User: The target is a 2Fe-2S ferredoxin-type domain-containing protein from Bdellovibrionota: MQIITIVGRASGREQKLEVPGEDYSQNLLFWLRDQGVTIASSCDGDGVCKRCYIQNGWLTCQMTVGEFLIQEPSGRIEVGYL

The starting binder is an antibody Fv, numbered sequentially along each chain: VH: EVQLVESGGGLIQPGGSLRLSCAASGLTFSNNLMSWVRQAPGKGLEWVSVLRISGETNYAGSVKGRFTISRDNSKNTLYLQMNSLRAEDTAVYYCARVGIGNKEEVWGQGTTVTVSS VL: DIQMTQSPSSLSASVGDRVTITCRASQSVYNLLNWYQQKPGKAPKLLIYAANKLQSGVPSRFSGSGSGTDFTLTISSLQPEDFATYYCQQLFPNSPWTFGPGTKVDIK

Here is the predicted structure of the unmutated complex.
């Protein structure tokens, strides 16, 4: 079982989210929203707006949860405020 | 169009060192997940190493401590430094961009390393 | 390390046959499994990623299934150009990304 940890850059607060195996194929942006994590709330997830990014300029709408964990095995996602 | 070209292979004696290079067109290594994979003559594929966008690395147990993956962002070049070479390191070495999201997986044509007395 | 096995190690089949190749991981890798085709003298080609997703440009006769530890690559109607060796690879985030030993498919 993998963990995604959401870290607020301003506060330093952490939120740990368990990733069930069935969730690995889900779009990362929409998965985060389903967990209550707000990233670029106006973004439709089509990659055009370029506002759904996290650290390293990664666009959450352009990868799955599993692809993110392959890129970032720590599961760490940094957001501006948590 | 993304292309990867490996170089630096050759014949080397056991115990020697060799540095492989992977040059790219159409991609920037600092923004991509990169891997080395090798194939000994007549054998299967063996994953060697990964370099993540963060700079984190991981290695196959058979090469850990002897091989180092790195990149030089100013030259847009990926490297595999191979030290303490053994006969079992004889293989074709491929560099690859691992496919993530909308980025398709890309492989080079490979460079041959022969470790022989 | 996660050990990968494949079955069979080789097979021969006729054009039009349904071909099934299996891959087994020593621990769960969830859906983080790729299938590759390799022809002699060429670099590997990705066919299937995330266990069951078809890579762009790959014919629809190829499909993948499974999750956890047991995975299957299926070629629904074997074609002459499908003569190759097929490899699975697990990409579990915190482990070496081991390949299976390969399955050689001969036509005829």

Where do they meet?

Model: The site centers on a target helix bearing Gly66, Glu67, Leu69, Ile70 and Gln71, followed by Pro73 in a loop. The heavy chain also reaches the target's Asn56 and Trp58, and the light chain its N-terminus, Gly21 and Tyr24. All structures and binding effects here come from computation, not measurement.

User: Does lysine in place of heavy Arg52 strengthen binding?

Model: No, predicted binding gets far weaker. In CDR-H2, arginine hydrogen-bonds to the backbone of target Ile70 and rests on Pro73. With lysine, no reliable bound structure emerges, so positive charge alone seems insufficient.

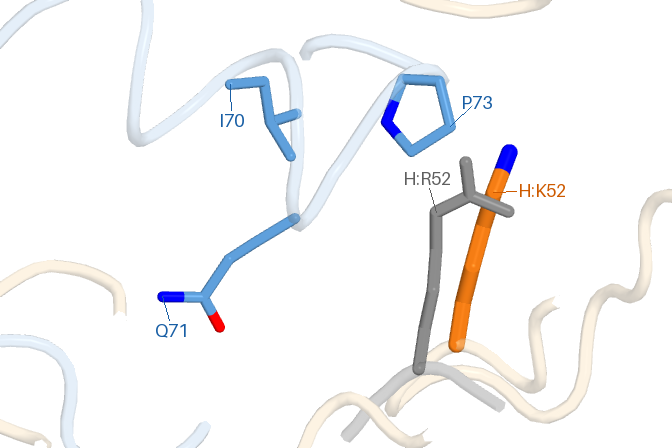
Lysine in place of heavy Arg52 near target Ile70, Gln71 and Pro73, with the old side chain gray, the new one orange and target residues blue. The close-ups each come from a single predicted structure, whose polar contacts are dashed; some don't hold up in repeat predictions, and the text doesn't count them.

User: What does tyrosine in place of heavy Arg52 do to binding?

Model: It strengthens predicted binding. Tyrosine keeps the contact with target Pro73, though the hydrogen bond to Ile70 goes, as does one from light Tyr30 to the backbone of target Met1. Aromatic rings stack well on proline, which may outweigh those losses. This design becomes the parent sequence.

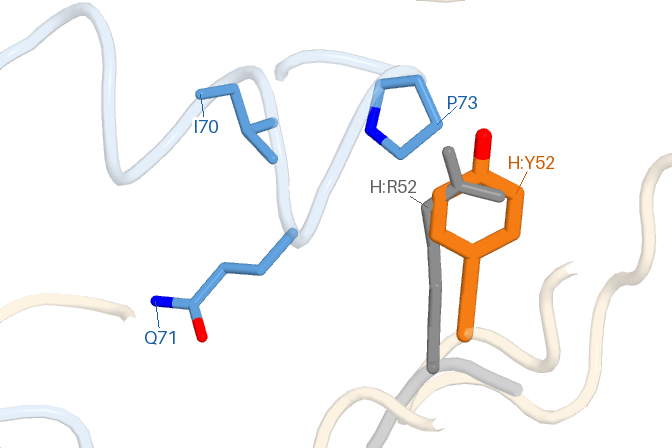
Tyrosine in place of heavy Arg52, with target Ile70, Gln71 and Pro73.

User: Is valine in place of heavy Ile100 likely to make the binder stickier?

Model: No, likely unchanged. This CDR-H3 isoleucine lies against target Glu67, Ile70 and Gln71. Valine, one carbon smaller, retains the last two, which apparently suffices. The parent sequence keeps isoleucine.

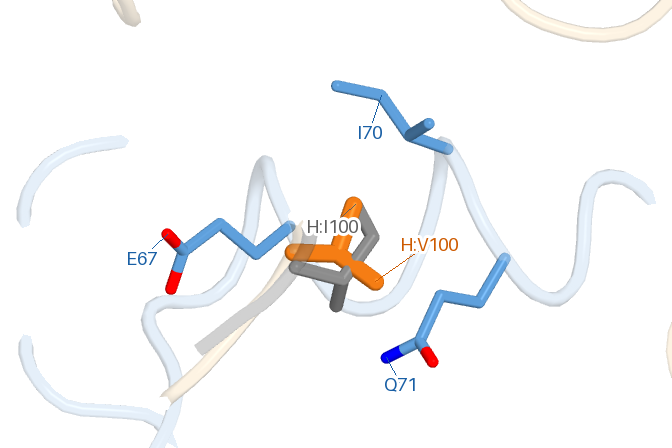
Valine in place of heavy Ile100, with target Glu67, Ile70 and Gln71.

User: Does lysine in place of light Asn94 strengthen binding?

Model: No, modelled binding stays about the same. The CDR-L3 asparagine touches target Pro73 and hydrogen-bonds to its backbone. Lysine keeps only the packing, suggesting the bond adds little here. Asparagine stays.

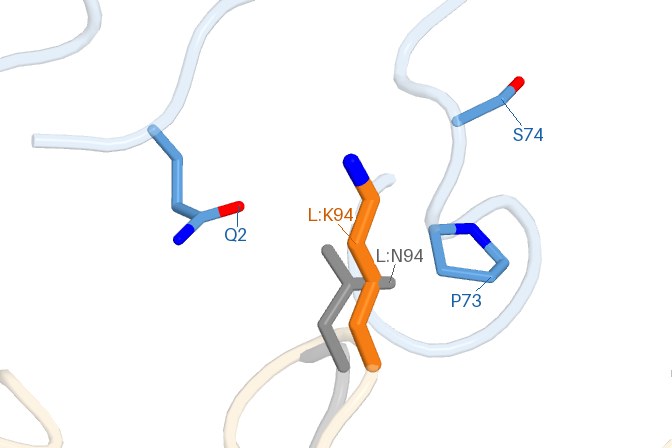
Lysine in place of light Asn94, with target Gln2, Pro73 and Ser74.

User: What does arginine in place of light Tyr49 do to binding?

Model: It weakens predicted binding, so the edit is dropped. The framework tyrosine only grazes target Glu67, whereas arginine forms a salt bridge with it. That gain doesn't explain the result, though stripping water from two charges can cost more than pairing them returns.

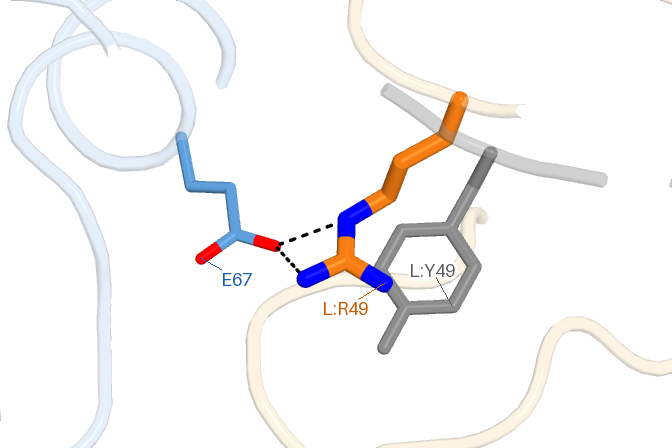
Arginine in place of light Tyr49, with target Glu67.

User: Is threonine in place of light Asn31 likely to make the binder stickier?

Model: No, likely about the same. In CDR-L1, asparagine brushes target Tyr24 and Ser25, and threonine only Tyr24. Heavy Ile53 also leaves target Asn56. These contacts appear marginal, and the parent sequence stands.

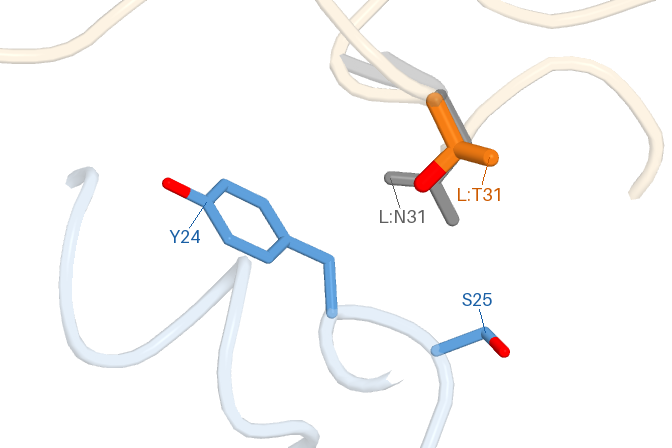
Threonine in place of light Asn31, with target Tyr24 and Ser25.

User: Do asparagine in place of light Tyr49 and phenylalanine in place of light Leu91 strengthen binding?

Model: No, computed binding is much weaker, and both edits are discarded. Tyr49 skims target Glu67, and Leu91 in CDR-L3 meets Ile70; the new design has no dependable placement. A ring might crowd Ile70, or removing the tyrosine might unsettle nearby loops, but the effects can't be separated.

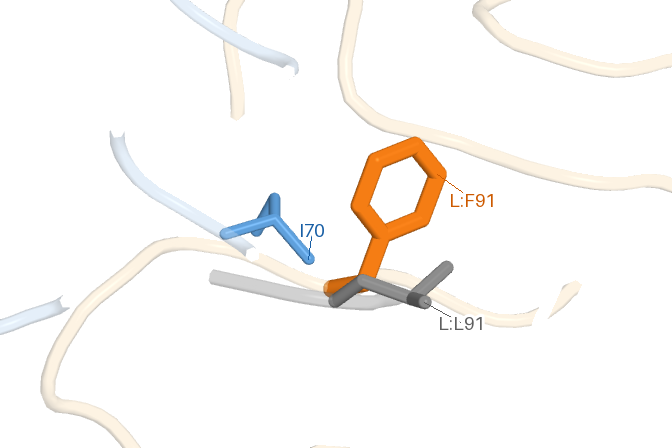
Phenylalanine in place of light Leu91, with target Ile70.

User: What do valine in place of heavy Ile100 and phenylalanine in place of light Leu32 do to binding?

Model: They strengthen predicted binding, and both enter the parent sequence. Like leucine, the CDR-L1 phenylalanine contacts target Tyr24, Gly66 and Ile70. Valine holds Glu67 and Gln71, but it and light Leu91 lose Ile70, while light Asn94 gains a hydrogen bond to target Gln2. Valine alone is neutral, which points to phenylalanine or the combination. The ring may better fill the space over Gly66, which has no side chain.

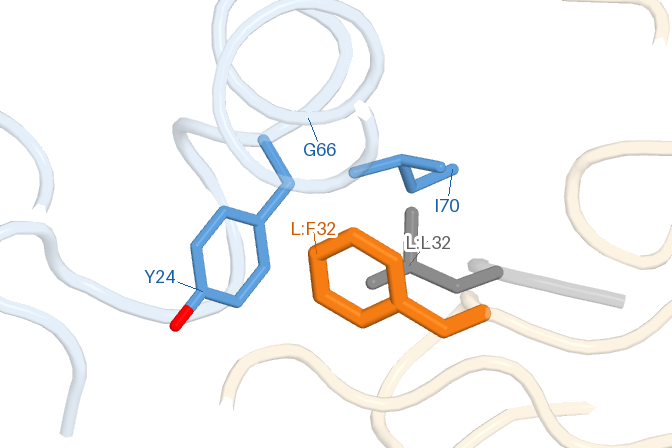
Phenylalanine in place of light Leu32, with target Tyr24, Gly66 and Ile70.

User: Is glycine in place of light Pro93 likely to make the binder stickier?

Model: No, likely far less sticky, so proline stays. It nestles against target Gln2, Leu69 and Pro73, while glycine scarcely reaches Gln2. Light Asn94 loses its hydrogen bonds to Gln2 and Pro73, and heavy Glu56 nears the like-charged target Glu72. Proline probably supplies both nonpolar surface and the shape of CDR-L3.

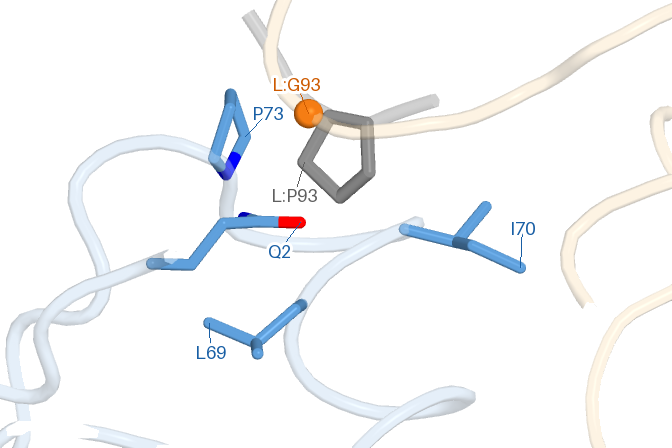
Glycine in place of light Pro93, with target Gln2, Leu69, Ile70 and Pro73.

User: Do tyrosine in place of light Phe32 and isoleucine in place of light Phe92 strengthen binding?

Model: No, predicted binding falls sharply, and neither is kept. Tyrosine retains target Tyr24, Gly66 and Ile70, but isoleucine in CDR-L3 nearly loses Gln2. Heavy Tyr52 and Val100 gain target Ile70, heavy Leu33 and Ile53 lose Gln71 and Asn56 respectively, and heavy Glu56 approaches target Glu72. An awkwardly buried hydroxyl could shift the binder, though either edit may be responsible.

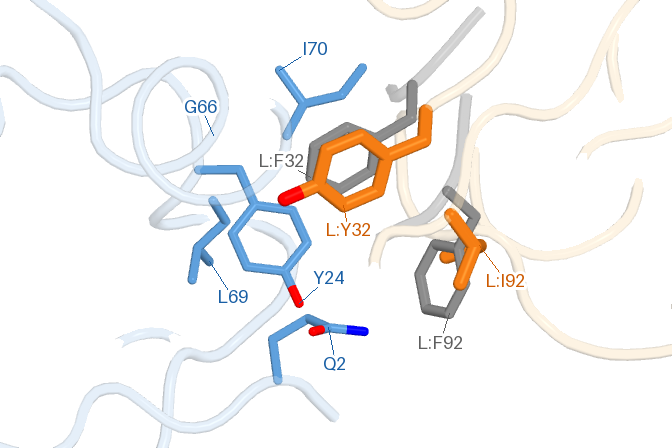
Tyrosine in place of light Phe32 and isoleucine in place of light Phe92, with target Gln2, Tyr24, Gly66 and Ile70.

User: What does arginine in place of heavy Leu33 do to binding?

Model: It greatly weakens modelled binding. The CDR-H1 leucine sits against target Ile70 and Gln71, and arginine yields no trustworthy complex. A long, charged side chain presumably suits this partly nonpolar spot poorly. Leucine remains.

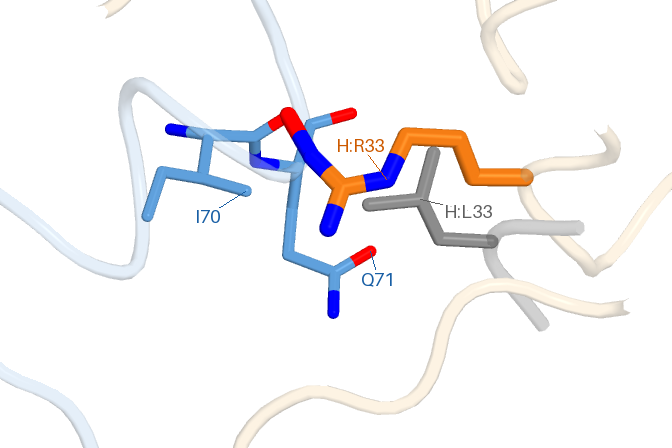
Arginine in place of heavy Leu33, with target Ile70 and Gln71.

User: Are tryptophan in place of light Tyr30 and leucine in place of light Phe92 likely to make the binder stickier?

Model: No, likely unchanged, and neither is adopted. Tryptophan in CDR-L1 covers target Gly21 and Tyr24 as tyrosine does, while leucine's contact with Gln2 is fainter than phenylalanine's. The larger ring seems to fit without finding new partners.

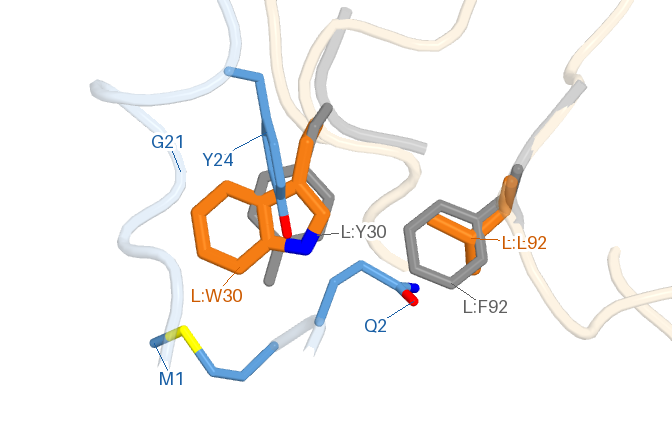
Tryptophan in place of light Tyr30 and leucine in place of light Phe92, with target Met1, Gln2, Gly21 and Tyr24.

User: Does histidine in place of heavy Asn31 strengthen binding?

Model: No, predicted binding stays about level. The CDR-H1 asparagine only brushes target Asn56, and histidine makes no lasting contact, so little seems at stake. The parent sequence stands.

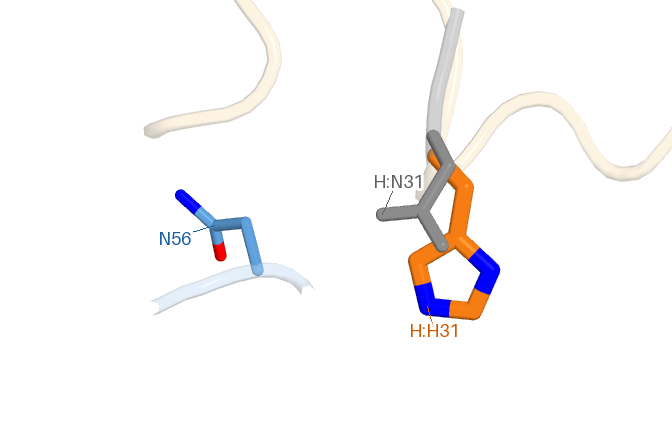
Histidine in place of heavy Asn31, with target Asn56.

User: What do isoleucine in place of heavy Tyr52 and tryptophan in place of light Phe32 do to binding?

Model: They weaken computed binding severely, and both are dropped. One edit removes the ring on target Pro73; the other enlarges the ring against Tyr24, Gly66 and Ile70. No convincing bound structure results, so lost stacking, crowding or both could be the cause.

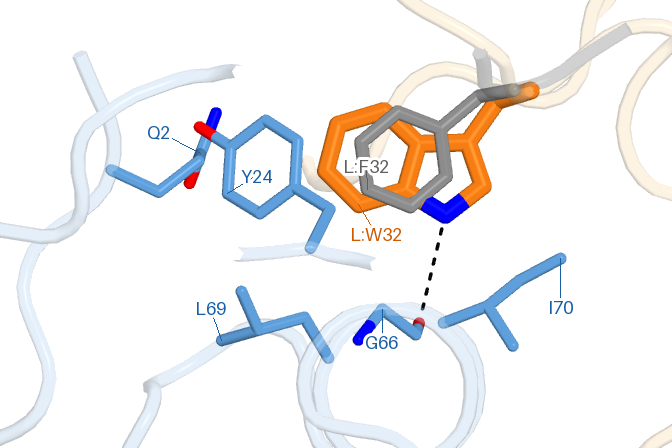
Tryptophan in place of light Phe32, with target Tyr24, Gly66 and Ile70.

User: Are methionine in place of light Asn31 and valine in place of light Pro93 likely to make the binder stickier?

Model: No, likely less sticky, so neither carries forward. Methionine trades the hydrogen bond Asn31 now makes to target Ser25 for contact with Tyr24. Valine keeps proline's partners, Gln2, Leu69 and Pro73, but cannot constrain the backbone as proline does. Either difference could matter.

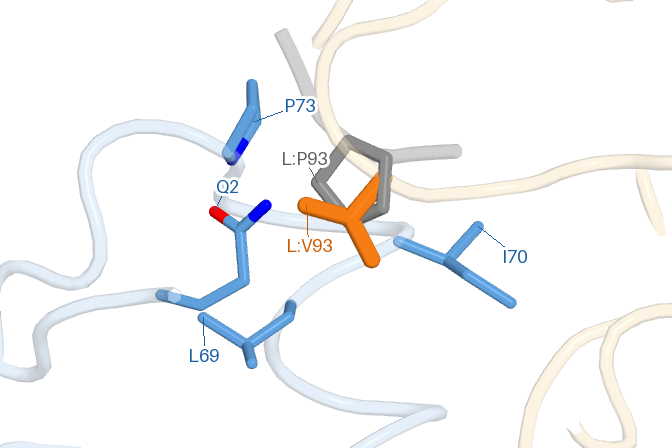
Valine in place of light Pro93, with target Gln2, Leu69, Ile70 and Pro73.

User: Does leucine in place of light Phe92, on its own, strengthen binding?

Model: No, modelled binding stays about the same. Contact with target Gln2 fades, while light Tyr30 regains its hydrogen bond to the backbone of target Met1. The ring appears dispensable, but the parent sequence keeps it.

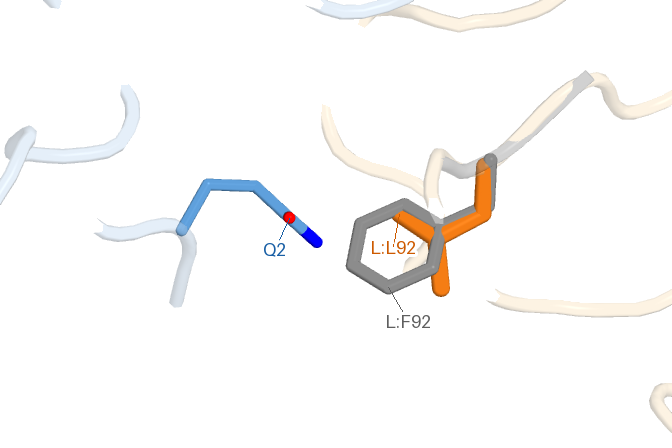
Leucine in place of light Phe92, with target Gln2.

User: What does proline in place of heavy Ile53 do to binding?

Model: Nothing notable; predicted binding holds steady, and isoleucine stays. In CDR-H2 it touches target Asn56 and Trp58. Proline retains only Trp58, and heavy Val100 picks up target Ile70. Either nonpolar side chain seems adequate against the tryptophan.

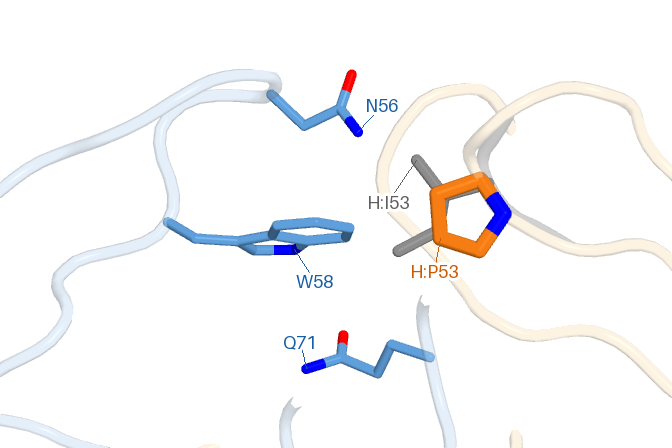
Proline in place of heavy Ile53, with target Asn56, Trp58 and Gln71.

User: Are leucine in place of light Tyr49 and glycine in place of light Phe92 likely to make the binder stickier?

Model: No, likely less sticky, and both are set aside. Leucine sits closer against target Glu67, but glycine loses Gln2. Heavy Gly101 and Asn102 gain hydrogen bonds to target Glu67 and Gln62, and heavy Val100 shifts from Glu67 to Ile70. Light Tyr30 leaves target Gly21, and light Pro93 leaves Leu69. The lost packing may outweigh the new bonds, though neither edit is isolated.

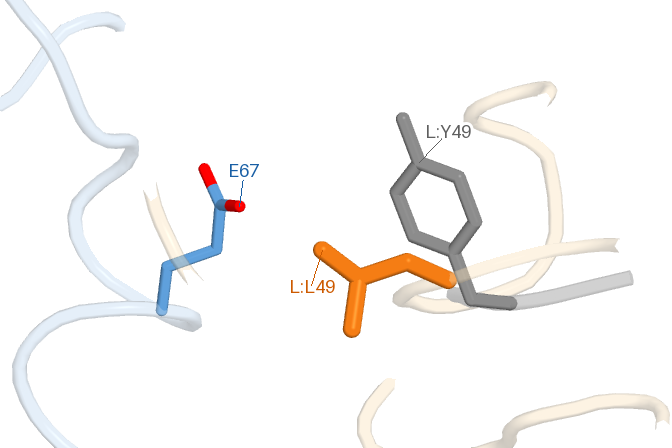
Leucine in place of light Tyr49, with target Glu67.

User: Which design is best overall?

Model: The one with heavy Tyr52, heavy Val100 and light Phe32: VH: EVQLVESGGGLIQPGGSLRLSCAASGLTFSNNLMSWVRQAPGKGLEWVSVLYISGETNYAGSVKGRFTISRDNSKNTLYLQMNSLRAEDTAVYYCARVGVGNKEEVWGQGTTVTVSS VL: DIQMTQSPSSLSASVGDRVTITCRASQSVYNFLNWYQQKPGKAPKLLIYAANKLQSGVPSRFSGSGSGTDFTLTISSLQPEDFATYYCQQLFPNSPWTFGPGTKVDIK

It is predicted to bind far better than the start, with moderate confidence in the interface.

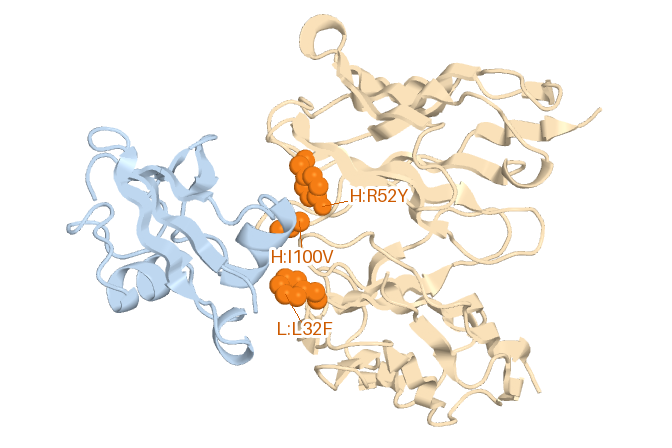
The final complex, with the target pale blue, the binder pale orange and side chains that differ from the start as orange spheres.

User: What does this target want from a binder?

Model: The predictions favor close, largely nonpolar packing around its Ile70 and Pro73. That means tyrosine at heavy 52 against Pro73, phenylalanine at light 32 over Tyr24, Gly66 and Ile70, and proline at light 93 against Gln2, Leu69 and Pro73. Heavy Leu33 and light Trp97 also meet Ile70, with valine or isoleucine at heavy 100 beside Gln71. Heavy 31 and 53 and light 30, 31, 92 and 94 tolerate some substitutions, without gain.

The predictions argue against lysine at heavy 52, arginine at heavy 33 or light 49, and glycine at light 93. Enlarging light Phe32 or Leu91 also looks risky, though that evidence comes only from paired edits. An extra salt bridge or hydrogen bond does not by itself mean stronger predicted binding.